# Mutating a minibinder against a bacterial HAD family phosphatase

Target, a bacterial HAD family phosphatase: MYKAVLFDFDGIILQSAGTHARIWKEILLNEFDLEIDARDIYLDEGRPTTDIALSIFKKYNLEISHEEAHRIAEKKQAAYFNAKTPDFYPEAPGVVEYLKEKGILTAVVTGTRRANIDRVLTPHIKGLFNDFITAERYTNGKPHPEPFLNGAKHLGVDPQESIVVENAPLGVRAAKAAGAHVIAVCTTLSAEDLHEADEILPDFHALQVRFRELFD

Starting binder: MILTIEEYKEQYEKAKGFYDQLMKLLDEMKNNGSDSDDIIDMIILVMDANDFVDKIDWFIDEAEIEERQ

Backbone model:
């Protein structure tokens, strides 16, 4: 039935959610004396970075121009580029290798810019995936379905033949809108936050078990 | 603004070369202890150059996919 798996990157392949939240917290505190909760970042994960800035200020009932939001988004992206590289989830390479062995096509679909993907990927890890749909490869980001539609198109499959693996509500919504089967993993948020998914799994171990049920 | 796939591949190589130059400059700035704001500004330029390289690669990929259909 399923021919492809489309993976989110941050919080699924890479243990990066905490790093993104820390950098946002540092910038917002230092420049605006604004203390935010990491949960604010986790709920907005997947949005284009400027839209994350706009969303945070709106949530805290503060004004910001689009130009200023863009400036702090650029600063955040550059700070992330310069930060210590987060670790992969230890199970993630093995899961993708398993899918490749079973003839299942794989892609990364992310709100992250290509430069930040290229910084962390070795040739080995990059070679595990058939394609990468990064922020530059679509106009409308999550929760719009376009990123996942592009992923399916470039793999040569229908979205209905795809499983999406996500850890954020906006990514779940995007994947549902694309018509894919959505498996959410609680790597950063709770099952309650991810309720729109078709399946909700507690961790990567459960994901490995589920994929063996589907593809063995 | 329609380039051939071969012309896009040529532009890709030029853009990649420019990106490589910016990365070398960034490394030199870090090694020379440049101001942190200047390093951030250079990283923004590096990321924009990489985006440009990737966009050309995307156009090539899209054109090659269309030829297969």
């Amino acid at each position: 039935m399923y021919k492809a798996v489309l993976f989110d990157f941050d919080g699924i392949i890479l243990q990066s959610a905490g790093t993104h939240a820390r950098i946002w917290k540092e910038i917002l505190l230092n420049e605006f004396d604004l203390e935010i909760d990491a949960r604010d970042i986790y709920l907005d994960e997947g949005r284009p970075t400027t839209d994350i800035a706009l969303s945070i200020f709106k949530k805290y009932n503060l004004e910001i121009s689009h130009e200023e939001a863009h400036r702090i988004a650029e600063k955040k992206q550059a700070a992330y580029f310069n930060a210590k590289t987060p670790d992969f989830y230890p199970e993630a390479p093995g899961v993708v290798e398993y899918l490749k062995e079973k003839g299942i096509l794989t892609a990364v679909v992310t709100g992250t810019r290509r430069a930040n993907i290229d910084r962390v990927l070795t040739p080995h890890i990059k070679g595990l995936f058939n394609d990468f749909i990064t922020a530059e490869r679509y106009t409308n980001g999550k929760p719009h379905p376009e990123p996942f539609l592009n992923g399916a198109k470039h793999l040569g499959v229908d979205p209905q033949e795809s499983i999406v693996v996500e850890n954020a509500p906006l990514g779940v919504r995007a994947a549902k809108a694309a018509g894919a089967h959505v498996i959410a993993v609680c790597t950063t948020l709770s099952a309650e936050d991810l309720h729109e998914a078709d399946e909700i799994l507690p961790d990567f171990h459960a994901l490995q078990v589920r994929f063996r049920e589907l593809f063995d | 603004m329609i380039l051939t796939i071969e012309e896009y591949k040529e532009q890709y190589e030029k853009a990649k070369g420019f990106y490589d130059q910016l990365m070398k400059l960034l490394d030199e700035m870090k090694n020379n202890g440049s101001d942190s704001d200047d390093i951030i500004d250079m990283i923004i330029l590096v990321m924009d150059a990489n985006d440009f390289v990737d966009k050309i690669d995307w156009f090539i990929d899209e054109a090659e996919i269309e030829e297969r259909q």

All structures and binding effects here were computed, and none was measured experimentally.

## Lys30Pro, Ile44Leu, Lys55Ile and Ile65Met

The binder received proline in place of Lys30, leucine in place of Ile44, isoleucine in place of Lys55 and methionine in place of Ile65. On the target, Lys30 had hydrogen-bonded to Asn82, Ile44 met Glu74, Lys55 grazed Glu136 and Ile65 met His154.

According to the structural model, these mutations greatly decreased binding, leaving no reliable placement. Proline may have disrupted the first helix, but it was not tested alone. The starting sequence remained the working design.

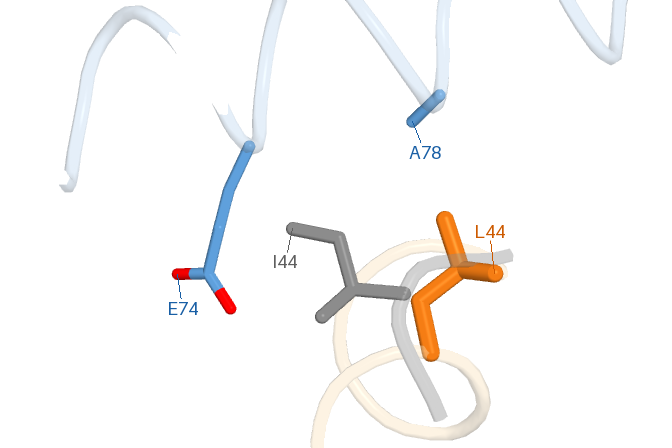
Leucine (orange) in place of Ile44 (gray), laid onto the earlier pose near target Glu74 and Ala78 (blue). Only one of the repeated predictions is pictured each time, with dashes for its possible hydrogen bonds; the discussion ignores those that don't recur across predictions.

## Ile40Val, Ile43Trp, Glu62Ile and Ile65Ala

This design put valine in place of Ile40, tryptophan in place of Ile43, isoleucine in place of Glu62 and alanine in place of Ile65. Ile40 and Ile43 had touched target Ala78, with Ile43 also reaching Phe81 and Asn82. Glu62 had bonded to target Lys153 and His154, and Ile65 lay against that histidine.

The model expected binding to fall sharply and found no dependable arrangement. Crowding by tryptophan or lost polar bonds could have been responsible.

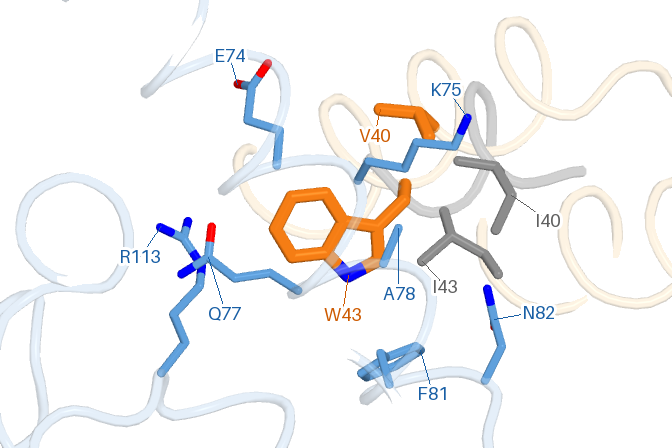
Tryptophan in place of Ile43 and valine in place of Ile40, near target Ala78, Phe81 and Asn82.

## Ile65Leu

Leucine in place of Ile65 altered the second helix's far end, beside target His154. It made predicted binding essentially no different and was not kept. Leu65 met target Lys153 instead, while binder Trp58 lost target Ile133. Either isomer apparently suited this edge.

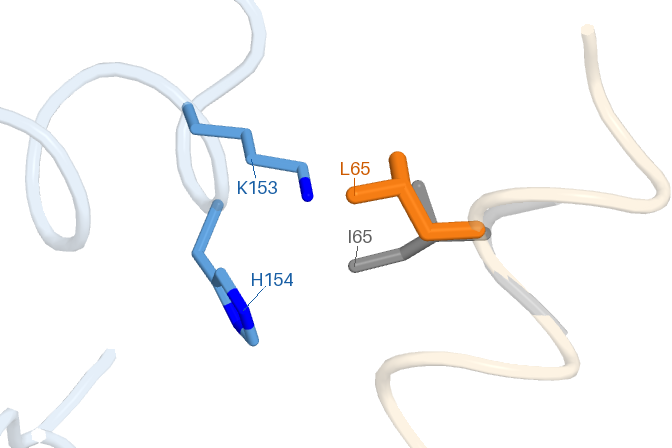
Leucine in place of Ile65, near target Lys153 and His154.

## Asp54His

Histidine in place of Asp54 removed a second-helix carboxylate that had formed salt bridges with target Arg114 and Arg137 but sat close to the negative Glu136.

According to the structural model, this increased binding, and it became the working design. His54 rested against target Arg114 and Glu136. Relief of repulsion, together with contact from the ring, probably outweighed the lost bridges.

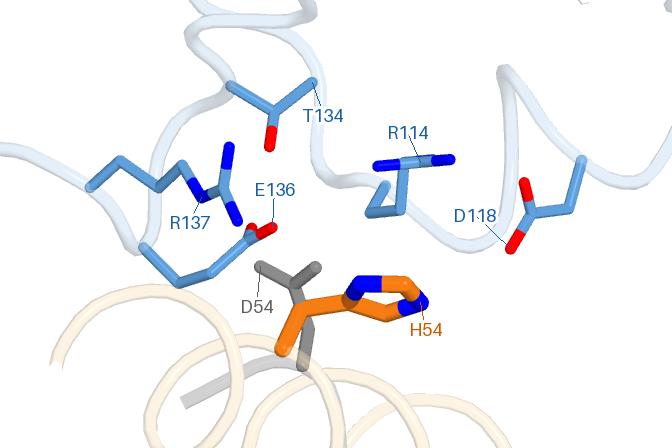
Histidine in place of Asp54, near target Arg114, Glu136 and Arg137.

## Met47Leu and Asn50Ser

Next came leucine in place of Met47 and serine in place of Asn50. Met47 had lain among target Gln77, Phe81, Arg113 and Ala115, and Asn50 had hydrogen-bonded to the Ala115 backbone.

The model expected binding to rise, and both mutations were carried forward. Leu47 kept all but Ala115, which Ser50 only brushed, and binder Asp48 lost its bridge to target Arg113. These contacts did not explain the gain.

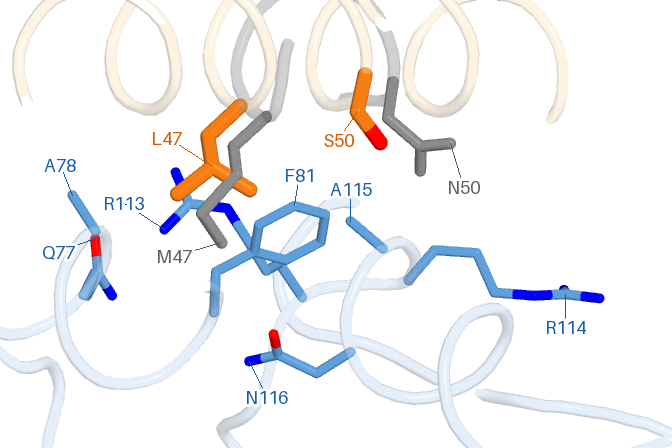
Leucine in place of Met47 and serine in place of Asn50, near target Gln77, Phe81, Arg113 and Ala115.

## Ile40Met, Ile44Arg, Leu47Ser and Ile65Leu

This design had methionine in place of Ile40, arginine in place of Ile44, serine in place of Leu47 and leucine in place of Ile65. The originals had touched, respectively, target Ala78, Glu74, the patch around Phe81, and His154.

The set made predicted binding much weaker. Met40 and Leu65 stayed in contact, but Arg44 found no lasting partner and Ser47 only hydrogen-bonded to target Arg113. Lost hydrophobic contact at 44 and 47 was a plausible cause.

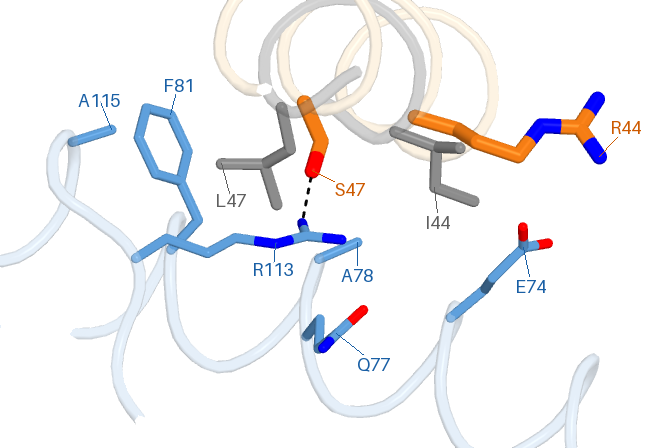
Serine in place of Leu47 and arginine in place of Ile44, near target Glu74, Phe81 and Arg113.

## Leu47Ile, Ser50Glu, Asp51Lys and Asp61Tyr

The mutations were isoleucine in place of Leu47, glutamate in place of Ser50, lysine in place of Asp51 and tyrosine in place of Asp61. Leu47 had adjoined target Phe81, Ser50 had brushed Ala115, and the aspartates had paired with Arg113 and Arg137, respectively.

According to the structural model, binding decreased greatly. Ile47 missed target Phe81, although binder Leu26 reached it, and Ile40 left target Ala78. Glu50 took over the bridge to target Arg113, and Tyr61 met His154. Placing positive Lys51 near that arginine may have contributed to the loss.

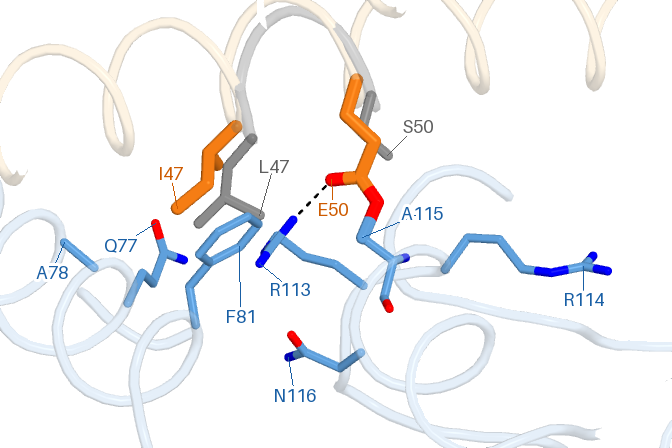
Isoleucine in place of Leu47 and glutamate in place of Ser50, near target Phe81, Arg113 and Ala115.

## Val46Thr

Threonine in place of Val46 added a hydroxyl to a residue that had only grazed target Phe81. The model expected binding to fall steeply, with no trustworthy pose. So slight a contact hardly explained this; perhaps valine supported the binder's own hydrophobic core.

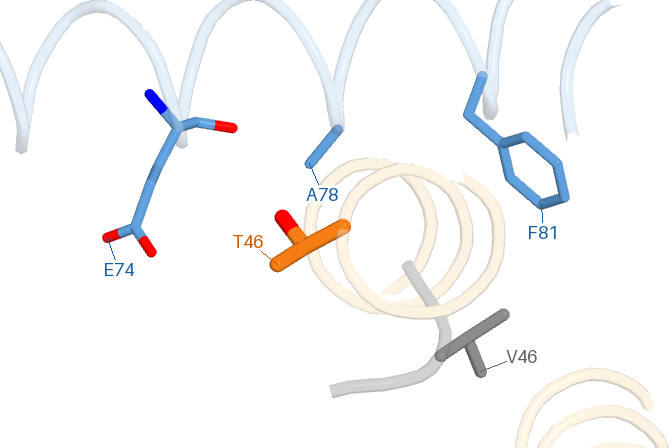
Threonine in place of Val46, laid onto the earlier pose near target Phe81.

## Ile40Leu

Leucine in place of Ile40 reshaped a side chain lying against target Ala78. It made computed binding about the same and was not adopted. Leucine kept that contact, suggesting that branching mattered little here.

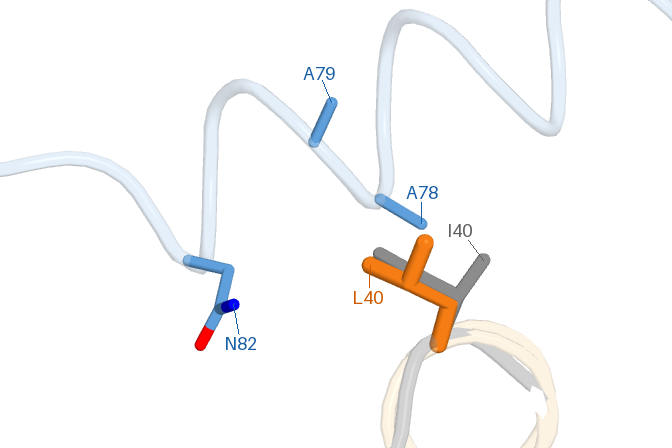
Leucine in place of Ile40, near target Ala78.

## Leu47Val

Valine in place of Leu47 shortened the residue facing target Gln77, Phe81 and Arg113. According to the structural model, it decreased binding. Yet valine kept those neighbors and added Ala115, while binder Asp48 regained its bridge to target Arg113. The smaller, beta-branched side chain may have filled the site less well or favored the helix less.

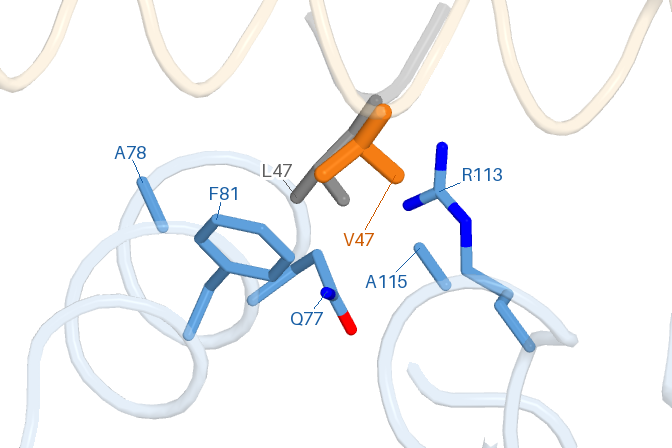
Valine in place of Leu47, near target Gln77, Phe81, Arg113 and Ala115.

## Asp61Ser

Serine in place of Asp61 removed the charge paired with target Arg137. The model expected binding to hold, and the working design stood. Serine hydrogen-bonded to the same arginine, so the salt bridge seemed dispensable.

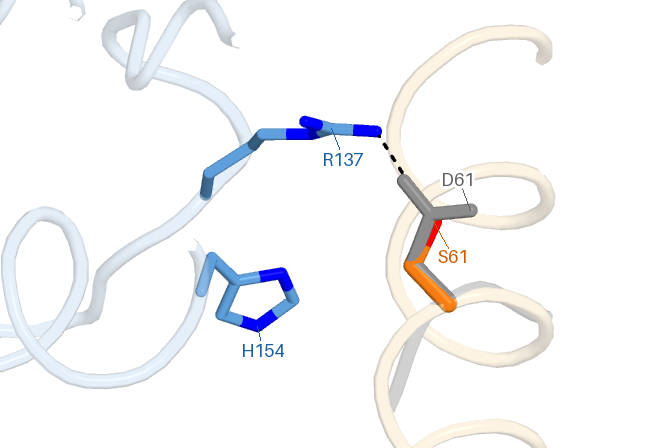
Serine in place of Asp61, near target Arg137 and His154.

## Leu26Ala, Lys30Asp, Ile44Val and Asp48Glu

This design placed alanine in place of Leu26, aspartate in place of Lys30, valine in place of Ile44 and glutamate in place of Asp48. Leu26 had skimmed target Phe81, Lys30 had bonded to Asn82, and Ile44 and Asp48 had flanked Glu74.

Together they made predicted binding weaker. Val44 and Glu48 stayed by target Glu74, and binder Ile40 gained Ala79. Ala26 and Asp30 had no stable partners, so the first helix may have lost useful support.

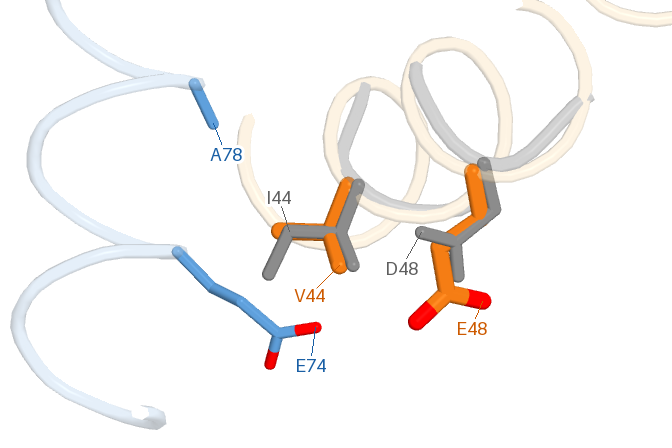
Valine in place of Ile44 and glutamate in place of Asp48, near target Glu74 and Ala78.

## Ile40Thr

Threonine in place of Ile40 put a small polar group beside target Ala78. According to the structural model, binding was largely unaffected, and the mutation was set aside. Threonine scarcely reached the alanine, implying that this contact contributed little.

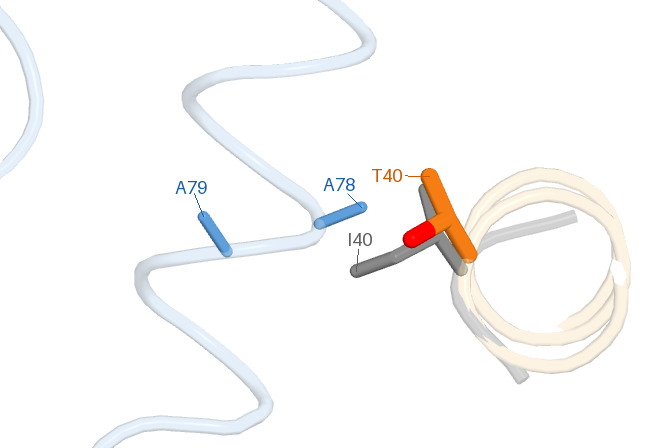
Threonine in place of Ile40, near target Ala78 and Ala79.

## Ile40Thr, Asp51Glu, Asp61Ala and Ile65Leu

This design combined threonine in place of Ile40, glutamate in place of Asp51, alanine in place of Asp61 and leucine in place of Ile65. The isoleucines had touched target Ala78 and His154. Asp51 had bridged to target Arg113 while close to Glu136, and Asp61 to Arg137.

The model expected binding to rise, and all four entered the working design. Glu51 kept its bridge without the nearby like charge, and Leu65 met both target Lys153 and His154. Thr40 and Ala61 made only glancing contacts. Reduced repulsion was a plausible reason, although Glu51 was never tested alone.

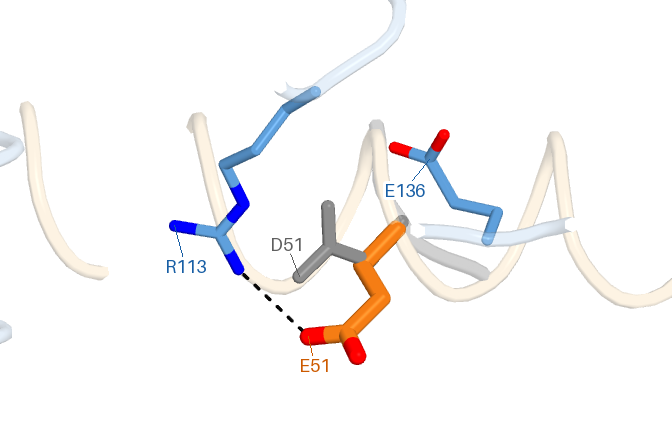
Glutamate in place of Asp51, near target Arg113 and Glu136.

## Lys30Tyr, Leu47Trp, His54Glu and Trp58Ser

The binder received tyrosine in place of Lys30, tryptophan in place of Leu47, glutamate in place of His54 and serine in place of Trp58. On the target, Lys30 had engaged Asn82, Leu47 the Phe81 patch, His54 Arg114 and Glu136, and Trp58 Arg137, Asn150 and His154.

These made predicted binding far weaker, with no credible pose. Crowding at 47, renewed repulsion at 54 or the missing ring at 58 could each have contributed.

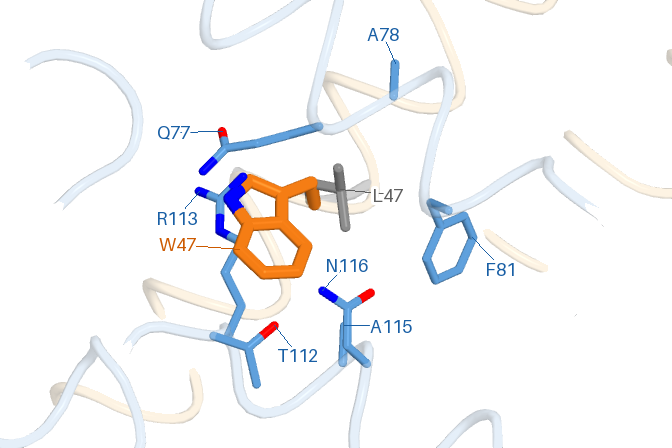
Tryptophan in place of Leu47, laid onto the earlier pose near target Gln77, Phe81 and Arg113.

## Ile44Leu

Leucine in place of Ile44 changed the side chain against target Glu74. According to the structural model, binding was about unchanged, so Ile44 stayed. Leucine also reached target Ala78, and binder Asp48 no longer sat near Glu74, but neither change seemed to matter much.

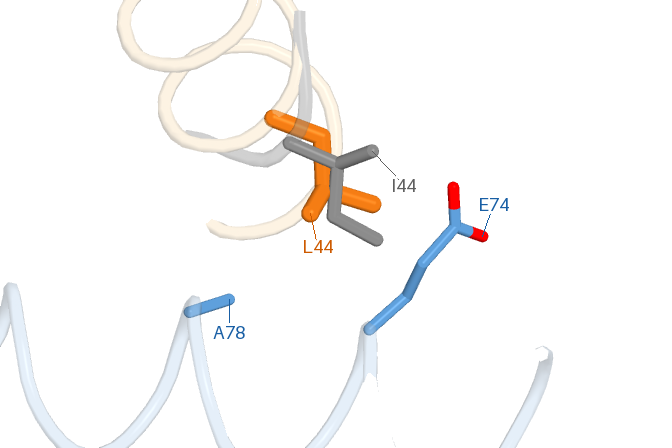
Leucine in place of Ile44, near target Glu74 and Ala78.

## Glu62Ala and Leu65Phe

Alanine in place of Glu62 and phenylalanine in place of Leu65 altered two residues that had both engaged target Lys153 and His154. The model expected binding to fall. Ala62 had no persistent contact, and Phe65 touched only the lysine. Losing the glutamate's salt bridge and hydrogen bond probably contributed, though the mutations were not separated.

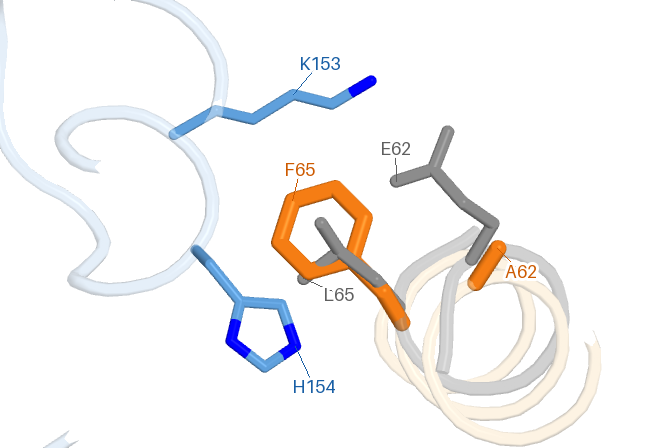
Phenylalanine in place of Leu65 and alanine in place of Glu62, near target Lys153 and His154.

## What this target wanted from a binder

The best design carried Thr40, Leu47, Ser50, Glu51, His54, Ala61 and Leu65. It had a confidently modelled interface and far better predicted binding than the start.

Final binder: MILTIEEYKEQYEKAKGFYDQLMKLLDEMKNNGSDSDDITDMIILVLDASEFVHKIDWFIAEAELEERQ

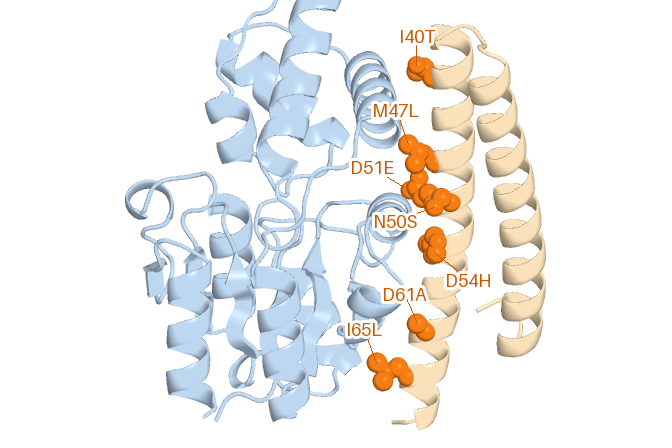
The final complex, with the target pale blue, the binder pale orange and mutated side chains as orange spheres.

The predictions favored a binder whose second helix presented aliphatic residues at 43, 44 and 47 to the target helix running from Glu74 to Asn82, with leucine preferred over valine at 47. From the first helix, Met23 met target Phe81 and Lys30 bonded to Asn82.

Farther along, the favored design paired Glu51 with target Arg113, Asp57 with Arg137 and Glu62 with Lys153 and His154. It set His54 against target Arg114 and Glu136, and Trp58 against Arg137, Asn150 and His154. Many of these roles rested on modelled contacts or combined mutations alone. Positions 40 and 61 tolerated small polar residues, and 65 accepted leucine or isoleucine.

The predictions argued most directly against aspartate at 54, threonine at 46 and valine at 47. Less certainly, they disfavored proline at 30, tryptophan at 43 or 47, lysine at 51 and removal of Glu62.